# Fitting a minibinder to a PAS domain

The surface this binder covers is a stretch of beta sheet and its neighbouring loops, where exposed hydrophobic side chains lie among serines and charged residues. It belongs to a PAS domain-containing protein from Sphingobacteriaceae.

Target sequence: MNKLSLSEPPTRPRGGIRWKPIGDSGSLDVDPRLMILDIDYTAAKLLNCDQRSVRGYNVWDVLCASLPAYHHQVVNAAITNRERRVIRTRLSGTNVPVFLTVVPKSNGCMNIMVSRIS

The binder is a helical miniprotein of 92 residues.

Starting sequence: SEAEAEEYARATPAERRRNHRQGYRLYQRAKRLIVRALDIGNQRLLLRFAAVHHDQVLHLNRGTVVLSAVRRWRRELDKLEKELAVAEAAAQ

This is the structural model for those sequences.
């Protein structure tokens, strides 16, 4: 396959420039059945999960393990109802303050972004 | 978009680096504005800031920041910050 993707940036340095993840915000994509299609390195680190092994898991199983119980209902509702929402919370294990951005897509998939507040 | 992909392809390495740095600064600004919108509970502004933030994170993590995106993000954040200041004053 020789097609060039004009939208794909270099992933590794070639003579000087290195594009590194921004380190404090990452995201994951889920399919219409709420199964994880893909997760980036930063989101996996923040959610304390293995980037390669979570594909195919129900996204709620990953998120409920990472979020305090008092936010489970609002986050689950946004995901289940596919509502565009921003939710301030904390990651349970590290107590790191974050906000989650739930972004439904027109094809029935959804992006969920995790962003450190500080 | 296809237009942004072509714009990226035409940019020099130096322009790509500059655009990336400027995009990163705007990303940090957008996060601060989101926290302010969260603090006052203004749902409308929150969703508009979040749309900018989402686009920024995707571009920055993929390394695809172009000048037109930087200009668009700057214009939108400038506009929304003025609206946020009005909303904050009203929420006192």
């Amino acid at each position: 396959m020789n097609k060039l993707s004009l939208s794909e940036p270099p992933t590794r340095p070639r003579g000087g420039i290195r594009w590194k993840p921004i380190g404090d915000s990452g995201s994951l994509d889920v399919d219409p059945r709420l199964m994880i299609l893909d997760i980036d390195y930063t989101a996996a680190k923040l959610l304390n999960c293995d980037q390669r092994s979570v594909r195919g898991y129900n996204v709620w199983d990953v998120l409920c393990a990472s979020l305090p119980a008092y936010h489970h209902q609002v986050v689950n509702a946004a995901i289940t109802n596919r509502e565009r929402r921003v939710i301030r919370t904390r990651l349970s294990g590290t107590n790191v303050p974050v906000f989650l951005t739930v972004v439904p897509k027109s094809n029935g998939c959804m992006n969920i972004m995790v962003s450190r507040i500080s | 978009s296809e237009a942004e992909a072509e714009e990226y392809a035409r940019a020099t390495p130096a322009e790509r680096r500059r655009n990336h740095r400027q995009g990163y600064r705007l990303y940090q600004r957008a996060k601060r504005l989101i926290v302010r919108a969260l603090d006052i509970g203004n749902q409308r502004l929150l969703l508009r800031f979040a749309a900018v933030h989402h686009d920024q994170v995707l571009h920055l993590n993929r390394g695809t920041v172009v000048l037109s995106a930087v200009r668009r993000w700057r214009r939108e954040l400038d506009k929304l910050e003025k609206e946020l200041a009005v909303a904050e004053a009203a929420a006192q």

Binder helix 2 runs from the target's I17 and W19 across to its F99 and R88, while helix 3 returns from the target's R84 toward its I22. All structures and binding changes here are computed predictions, not observations. Each candidate is built on the best design so far and compared with it, and mutations carry forward only when it improves on that design.

## Helix 2 and its surroundings

Q: Binder Y27, in helix 2, rests against target I22 and S25 and hydrogen-bonds to D24 and S25. Binder loop residue G63 grazes target W19. True or false: Y27F+G63A is predicted to cost some binding.

A: True, predicted binding drops. A63 now meets target W19, and F27 still packs in place but makes neither hydrogen bond. The missing hydroxyl is the likely cause, though the mutations are not tested separately.

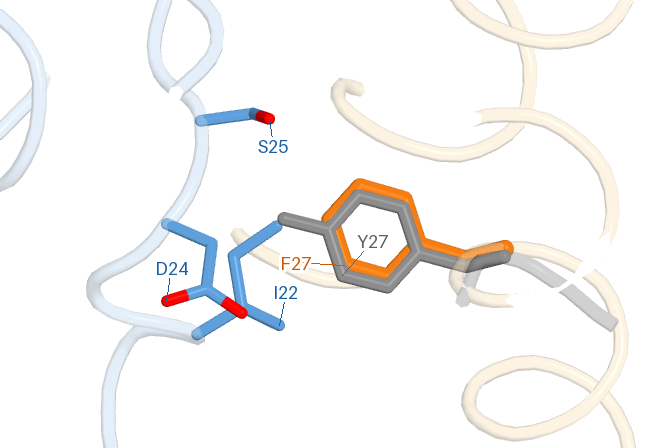
Y27F beside target I22, D24 and S25, with the old side chain gray, the new one orange and target residues blue. Each close-up shows one of several predicted models, with close polar atoms joined by dashes; the text counts only contacts that most of the models share.

Q: Binder Y8, in helix 1, brushes target W19, and L38, in helix 2, leans on target R88. What is the expected effect of Y8L+L38Y?

A: Essentially none is expected. L8 loses touch, while Y38 contacts target R88 and F99 and hydrogen-bonds to the R88 backbone. The binder shifts and its V35 loses a backbone hydrogen bond to that arginine, so gains and losses may cancel.

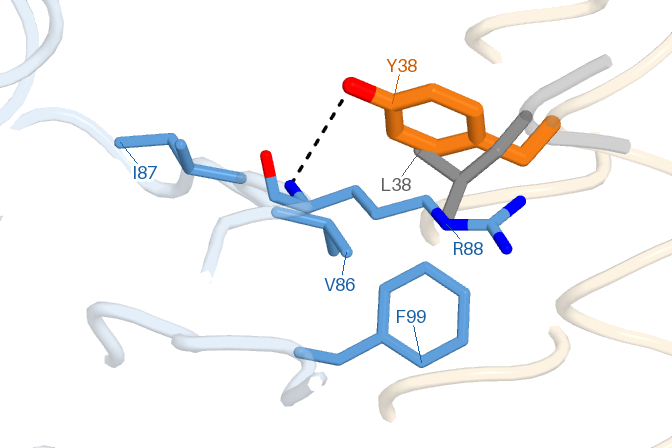
L38Y with target V86, I87, R88 and F99.

Q: Binder D78, in helix 4, has no lasting target contact. Does D78N reduce predicted affinity?

A: No, it stays about the same, although the pose moves. N78 is also off the interface, which probably explains why removing the charge matters little.

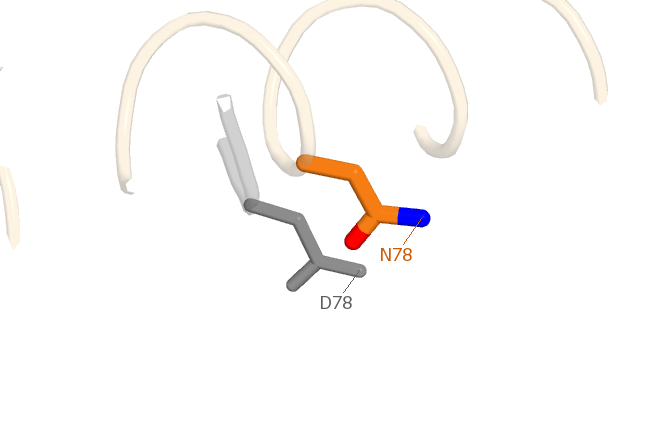
D78N, with no target residue near enough to draw.

## Helix 3 and the rim

Q: In helix 3, binder L47 touches target R84, while N61 contacts target I22 and hydrogen-bonds to the I22 and S25 backbone. Would L47F+N61Q be predicted to bind less well?

A: No, about as well. F47 still meets target R84, and Q61 keeps the bond to target S25 but loses the one to I22. That bond appears dispensable here.

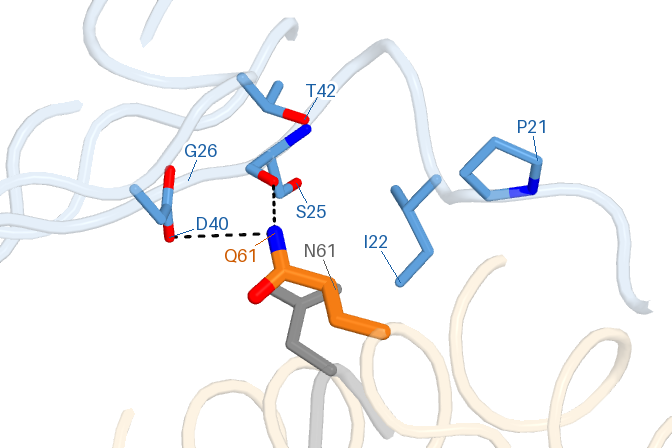
N61Q near target P21, I22, S25 and G26.

Q: Binder R16, in helix 2, only skims target W19. Does R16Q give better predicted affinity?

A: No, about equal. The binder repositions, and Q16 lightly brushes target G16, I17 and W19. Neither side chain seems engaged enough to matter.

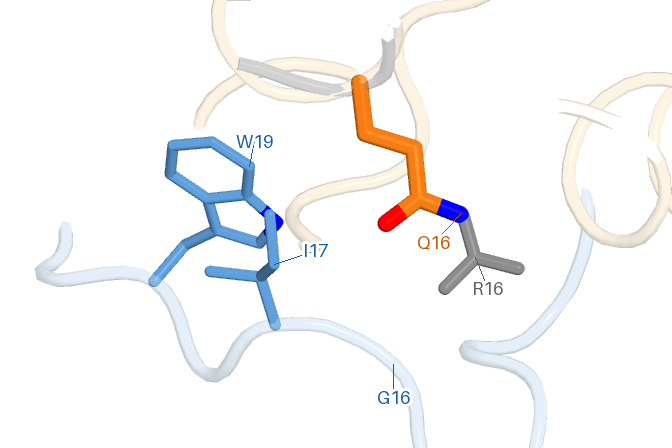
R16Q near target G16, I17 and W19, with the old binder laid onto the new pose.

Q: Binder R62, in helix 3, and D78, in helix 4, both lack a stable target contact. True or false: R62A+D78N is predicted to cost binding.

A: False; modelled binding is retained. Neither replacement engages the target, so these charges probably contribute little at this stage.

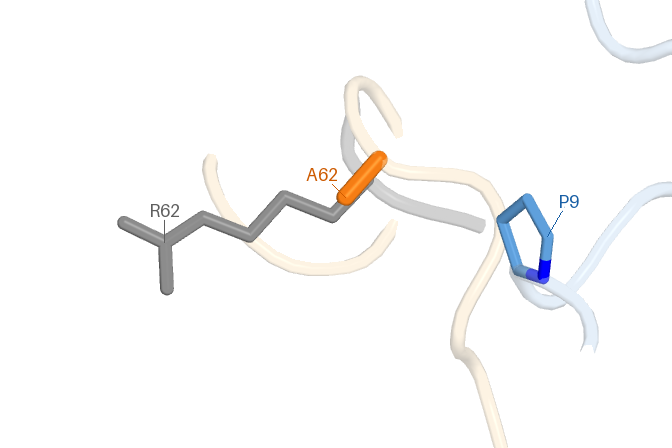
R62A near target P9.

Q: Binder A9, in helix 1, has no regular partner on the target. What is the expected effect of A9S?

A: Binding is expected to hold steady. Serine just reaches target L6, apparently too lightly to help.

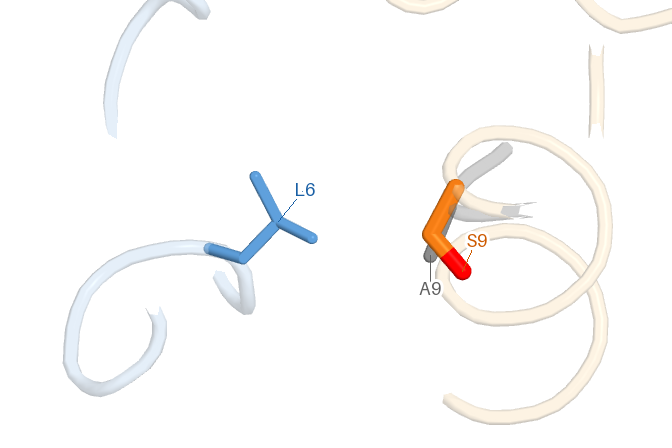
A9S beside target L6.

Q: In helix 3, binder L58 grazes target S27, and N61 bonds to the backbone of target I22 and S25. Does L58F+N61G reduce predicted affinity?

A: No, it is roughly unchanged. F58 finds no steady partner and G61 loses both hydrogen bonds. The pose adjusts, and new contacts may compensate, including a bond from binder Q43 to the target's V86 backbone.

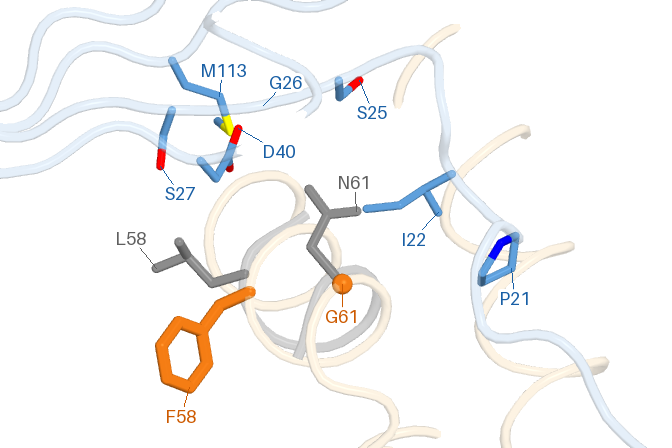
L58F+N61G with target I22, S25, S27 and M113.

Q: Binder A9, in helix 1, sits clear of the target, while L47, in helix 3, rests on target R84. Would A9F+L47N be predicted to bind less well?

A: No, about as well. F9 reaches target P10, and N47 still lies against target R84. Since leucine, phenylalanine and asparagine all make that contact, position 47 looks permissive.

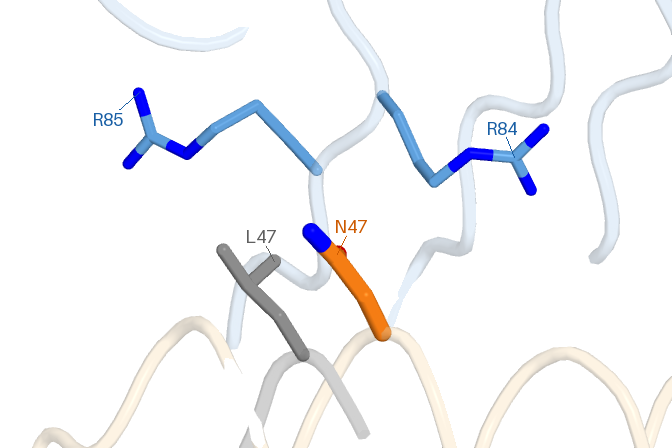
L47N beside target R84 and R85.

## Across the target's sheet

Q: Binder I34, in helix 2, sits against target F99, and Q56, in helix 3, makes no consistent target contact. Does I34M+Q56I give better predicted affinity?

A: Yes, and both mutations carry forward. M34 stays on target F99, now joined by binder V35, and binder L58 meets target M113, though a few other contacts go. Flexible methionine may fit the aromatic ring better. I56 remains off the target but could help the binder's own packing, so neither mutation earns sole credit.

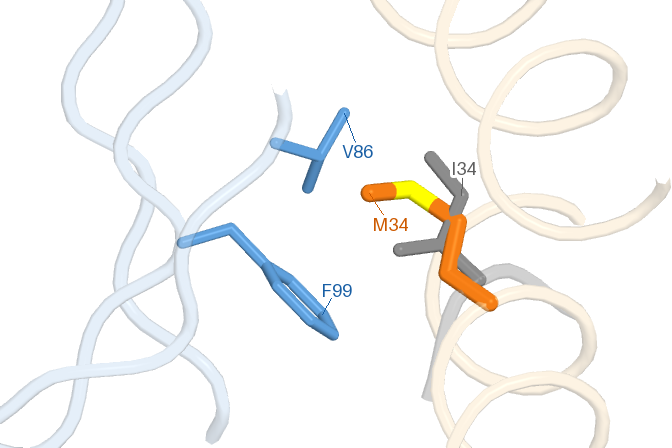
I34M with target V86 and F99.

Q: In helix 3, binder A51 just reaches target R84, while H54 nestles against target V103, N111 and M113 and hydrogen-bonds to N111. True or false: A51Y+H54L is predicted to cost binding.

A: True, modelled binding weakens. Y51 contacts target L4, S5, R84 and V103, and L54 contacts target L6, V103 and M113, but the N111 bond disappears and the binder shifts. The lost bond, the tyrosine's bulk or both could be responsible.

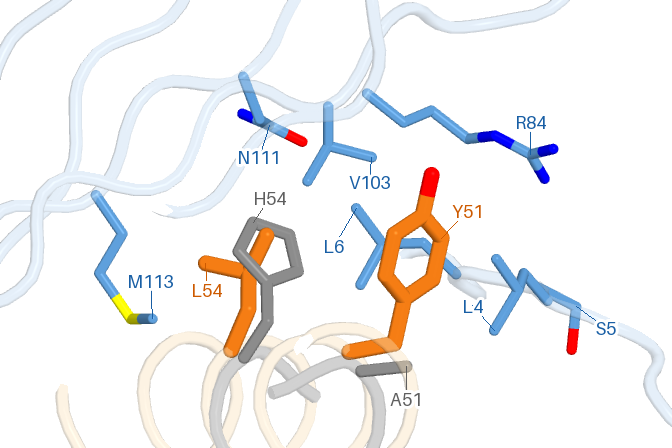
A51Y+H54L among target L4, R84, V103, N111 and M113.

Q: Binder M34, in helix 2, lies against target F99. What is the expected effect of M34L?

A: It is expected to diminish binding. L34 still touches target F99, so that contact alone does not explain the result. Methionine's unbranched chain may settle where branched leucine cannot, which also suggests it contributes to the earlier gain over isoleucine.

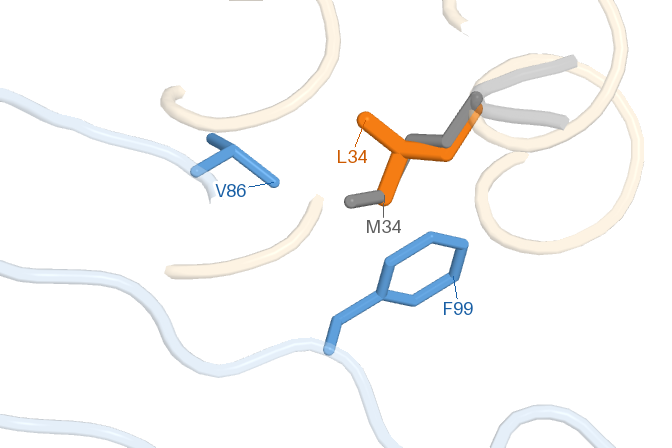
M34L with target V86 and F99.

Q: Binder A51, in helix 3, makes only glancing contact with target R84. Does A51L reduce predicted affinity?

A: No, it raises it, and A51L joins the best design so far. L51 packs against target R84. Nearby, binder Q43 bonds to the target's V86 backbone, L47 reaches target V86 and L46 reaches target F99. Leucine probably fills space beside the arginine's hydrocarbon stem and seats this part of the helix better.

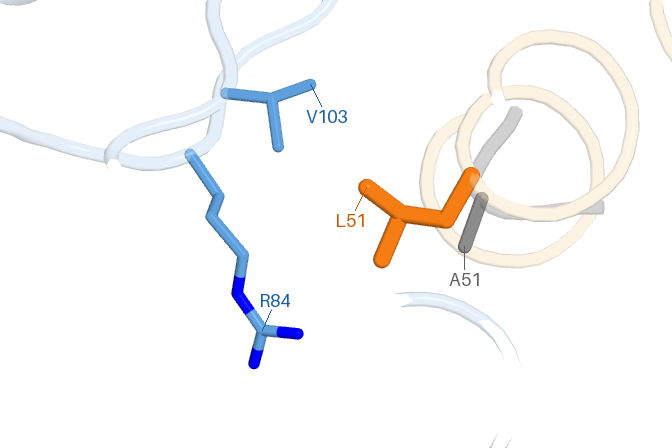
A51L beside target R84 and V103.

Q: Binder L38, in helix 2, now touches target R88 and F99. Would L38S be predicted to bind less well than the best design so far?

A: No, about as well. S38 keeps touching target F99 and hydrogen-bonds to target R88, which also forms a salt bridge with binder D39. Polar contacts seem able to replace hydrophobic ones here.

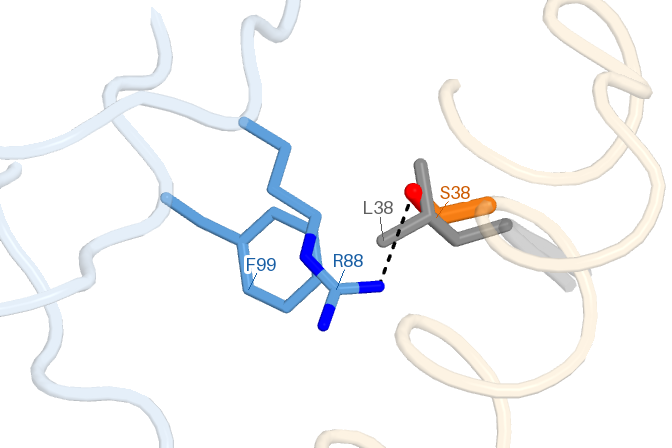
L38S with target R88 and F99.

## The target's loops and sheet edge

Q: Binder R16, in helix 2, now rests on target I17, while E76, in helix 4, is off the interface. Does R16K+E76D give better predicted affinity?

A: No, about equal. K16 contacts target I17 and W19, and D76 stays away. Both swaps preserve charge, which likely limits their effect.

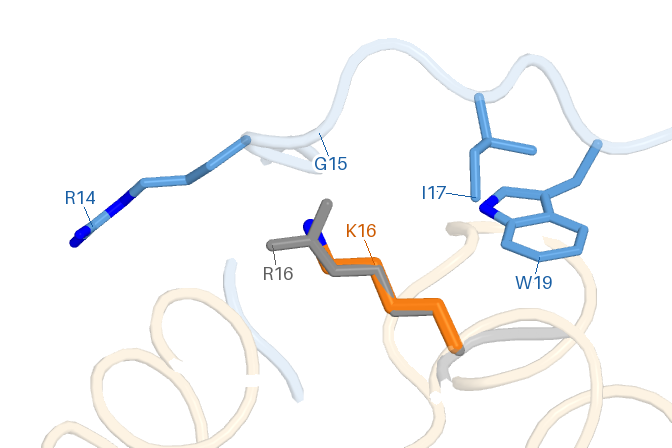
R16K near target R14, G15, I17 and W19.

Q: Binder Y24, in helix 2, leans on target I22. True or false: Y24V is predicted to cost binding.

A: False; predicted binding is retained. Valine loses the contact, and binder H53 loses its hydrogen bond to target S115. Binder Y27, V57 and L60 also cover target I22, perhaps making Y24 redundant.

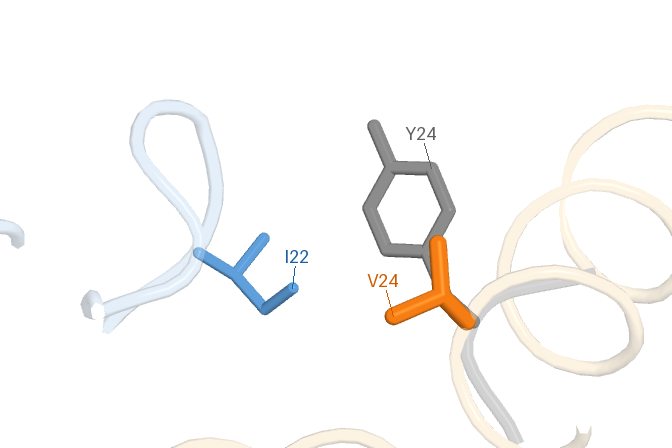
Y24V beside target I22.

Q: Binder R16 contacts target I17, and L46, in helix 3, contacts target V86 and F99. What is the expected effect of R16Q+L46F?

A: Little change is expected. F46 adds target I87, but Q16 only brushes the target and binder Q43 loses its bond to target V86. The larger ring may simply trade one contact for another.

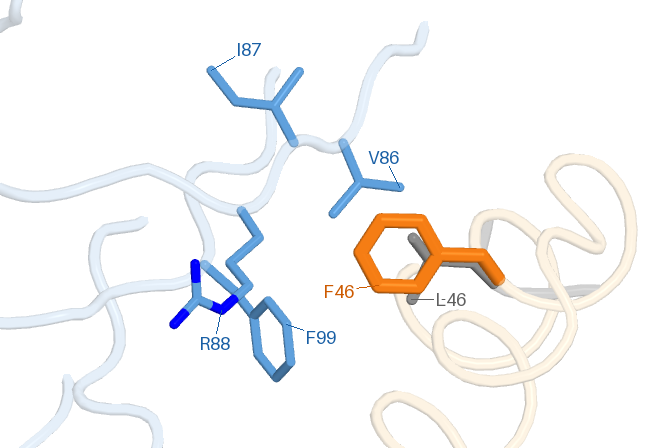
L46F among target V86, I87, R88 and F99.

Q: Binder R17, in helix 2, lies on target W19, and binder loop residue T64 touches target P9 and P10. Does R17M+T64N reduce predicted affinity?

A: No, it stays much as it is. The pose shifts and neither new residue keeps a firm contact, suggesting these peripheral interactions carry little weight.

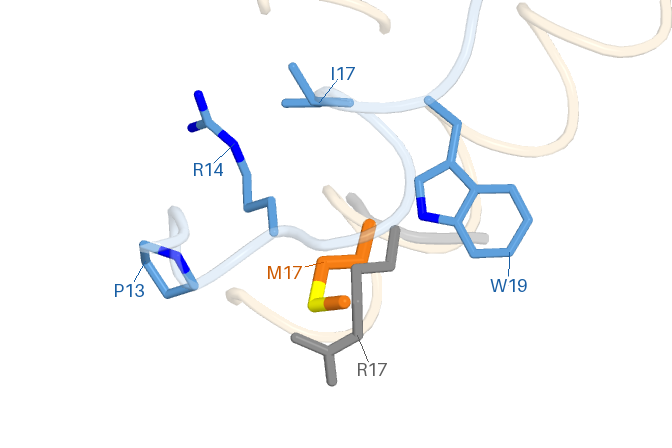
R17M near target P13, R14, I17 and W19.

## The whole interface

The best design overall is I34M+A51L+Q56I. It is predicted to bind far better than the start, with a confidently modelled interface.

Final sequence: SEAEAEEYARATPAERRRNHRQGYRLYQRAKRLMVRALDIGNQRLLLRFALVHHDIVLHLNRGTVVLSAVRRWRRELDKLEKELAVAEAAAQ

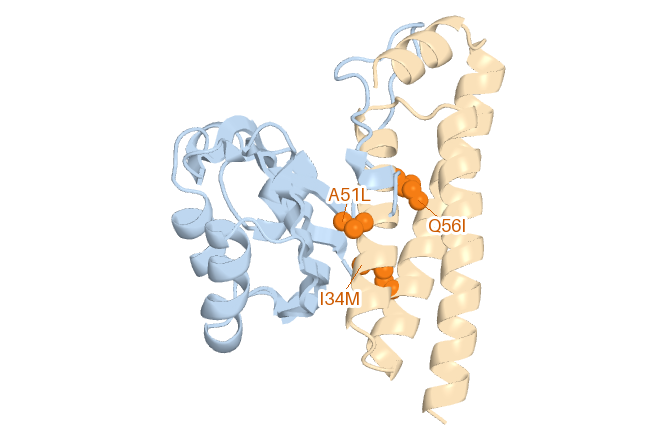
The final complex, with the target pale blue, the binder pale orange and side chains that differ from the start as orange spheres.

The predictions favor well-fitted hydrophobic side chains over the target's sheet: methionine at binder position 34 against target F99, and leucine at 51 against target R84. Isoleucine at binder position 56 accompanies them, though its own contribution is unknown.

They also favor keeping two hydrogen-bonding rings, binder Y27 at target D24 and S25, and binder H54 at target N111, although the evidence comes from paired mutations. Binder K31's salt bridge to target D24 and V57's packing against target I22 and M113 persist but are untested.

Binder positions 16, 17, 24, 38, 46, 47 and 61 tolerate the substitutions tried without predicted gain. The changes to avoid are M34L and the pairs Y27F+G63A and A51Y+H54L. Both pairs add packing while giving up hydrogen bonds, so touching more of this target does not by itself improve predicted binding.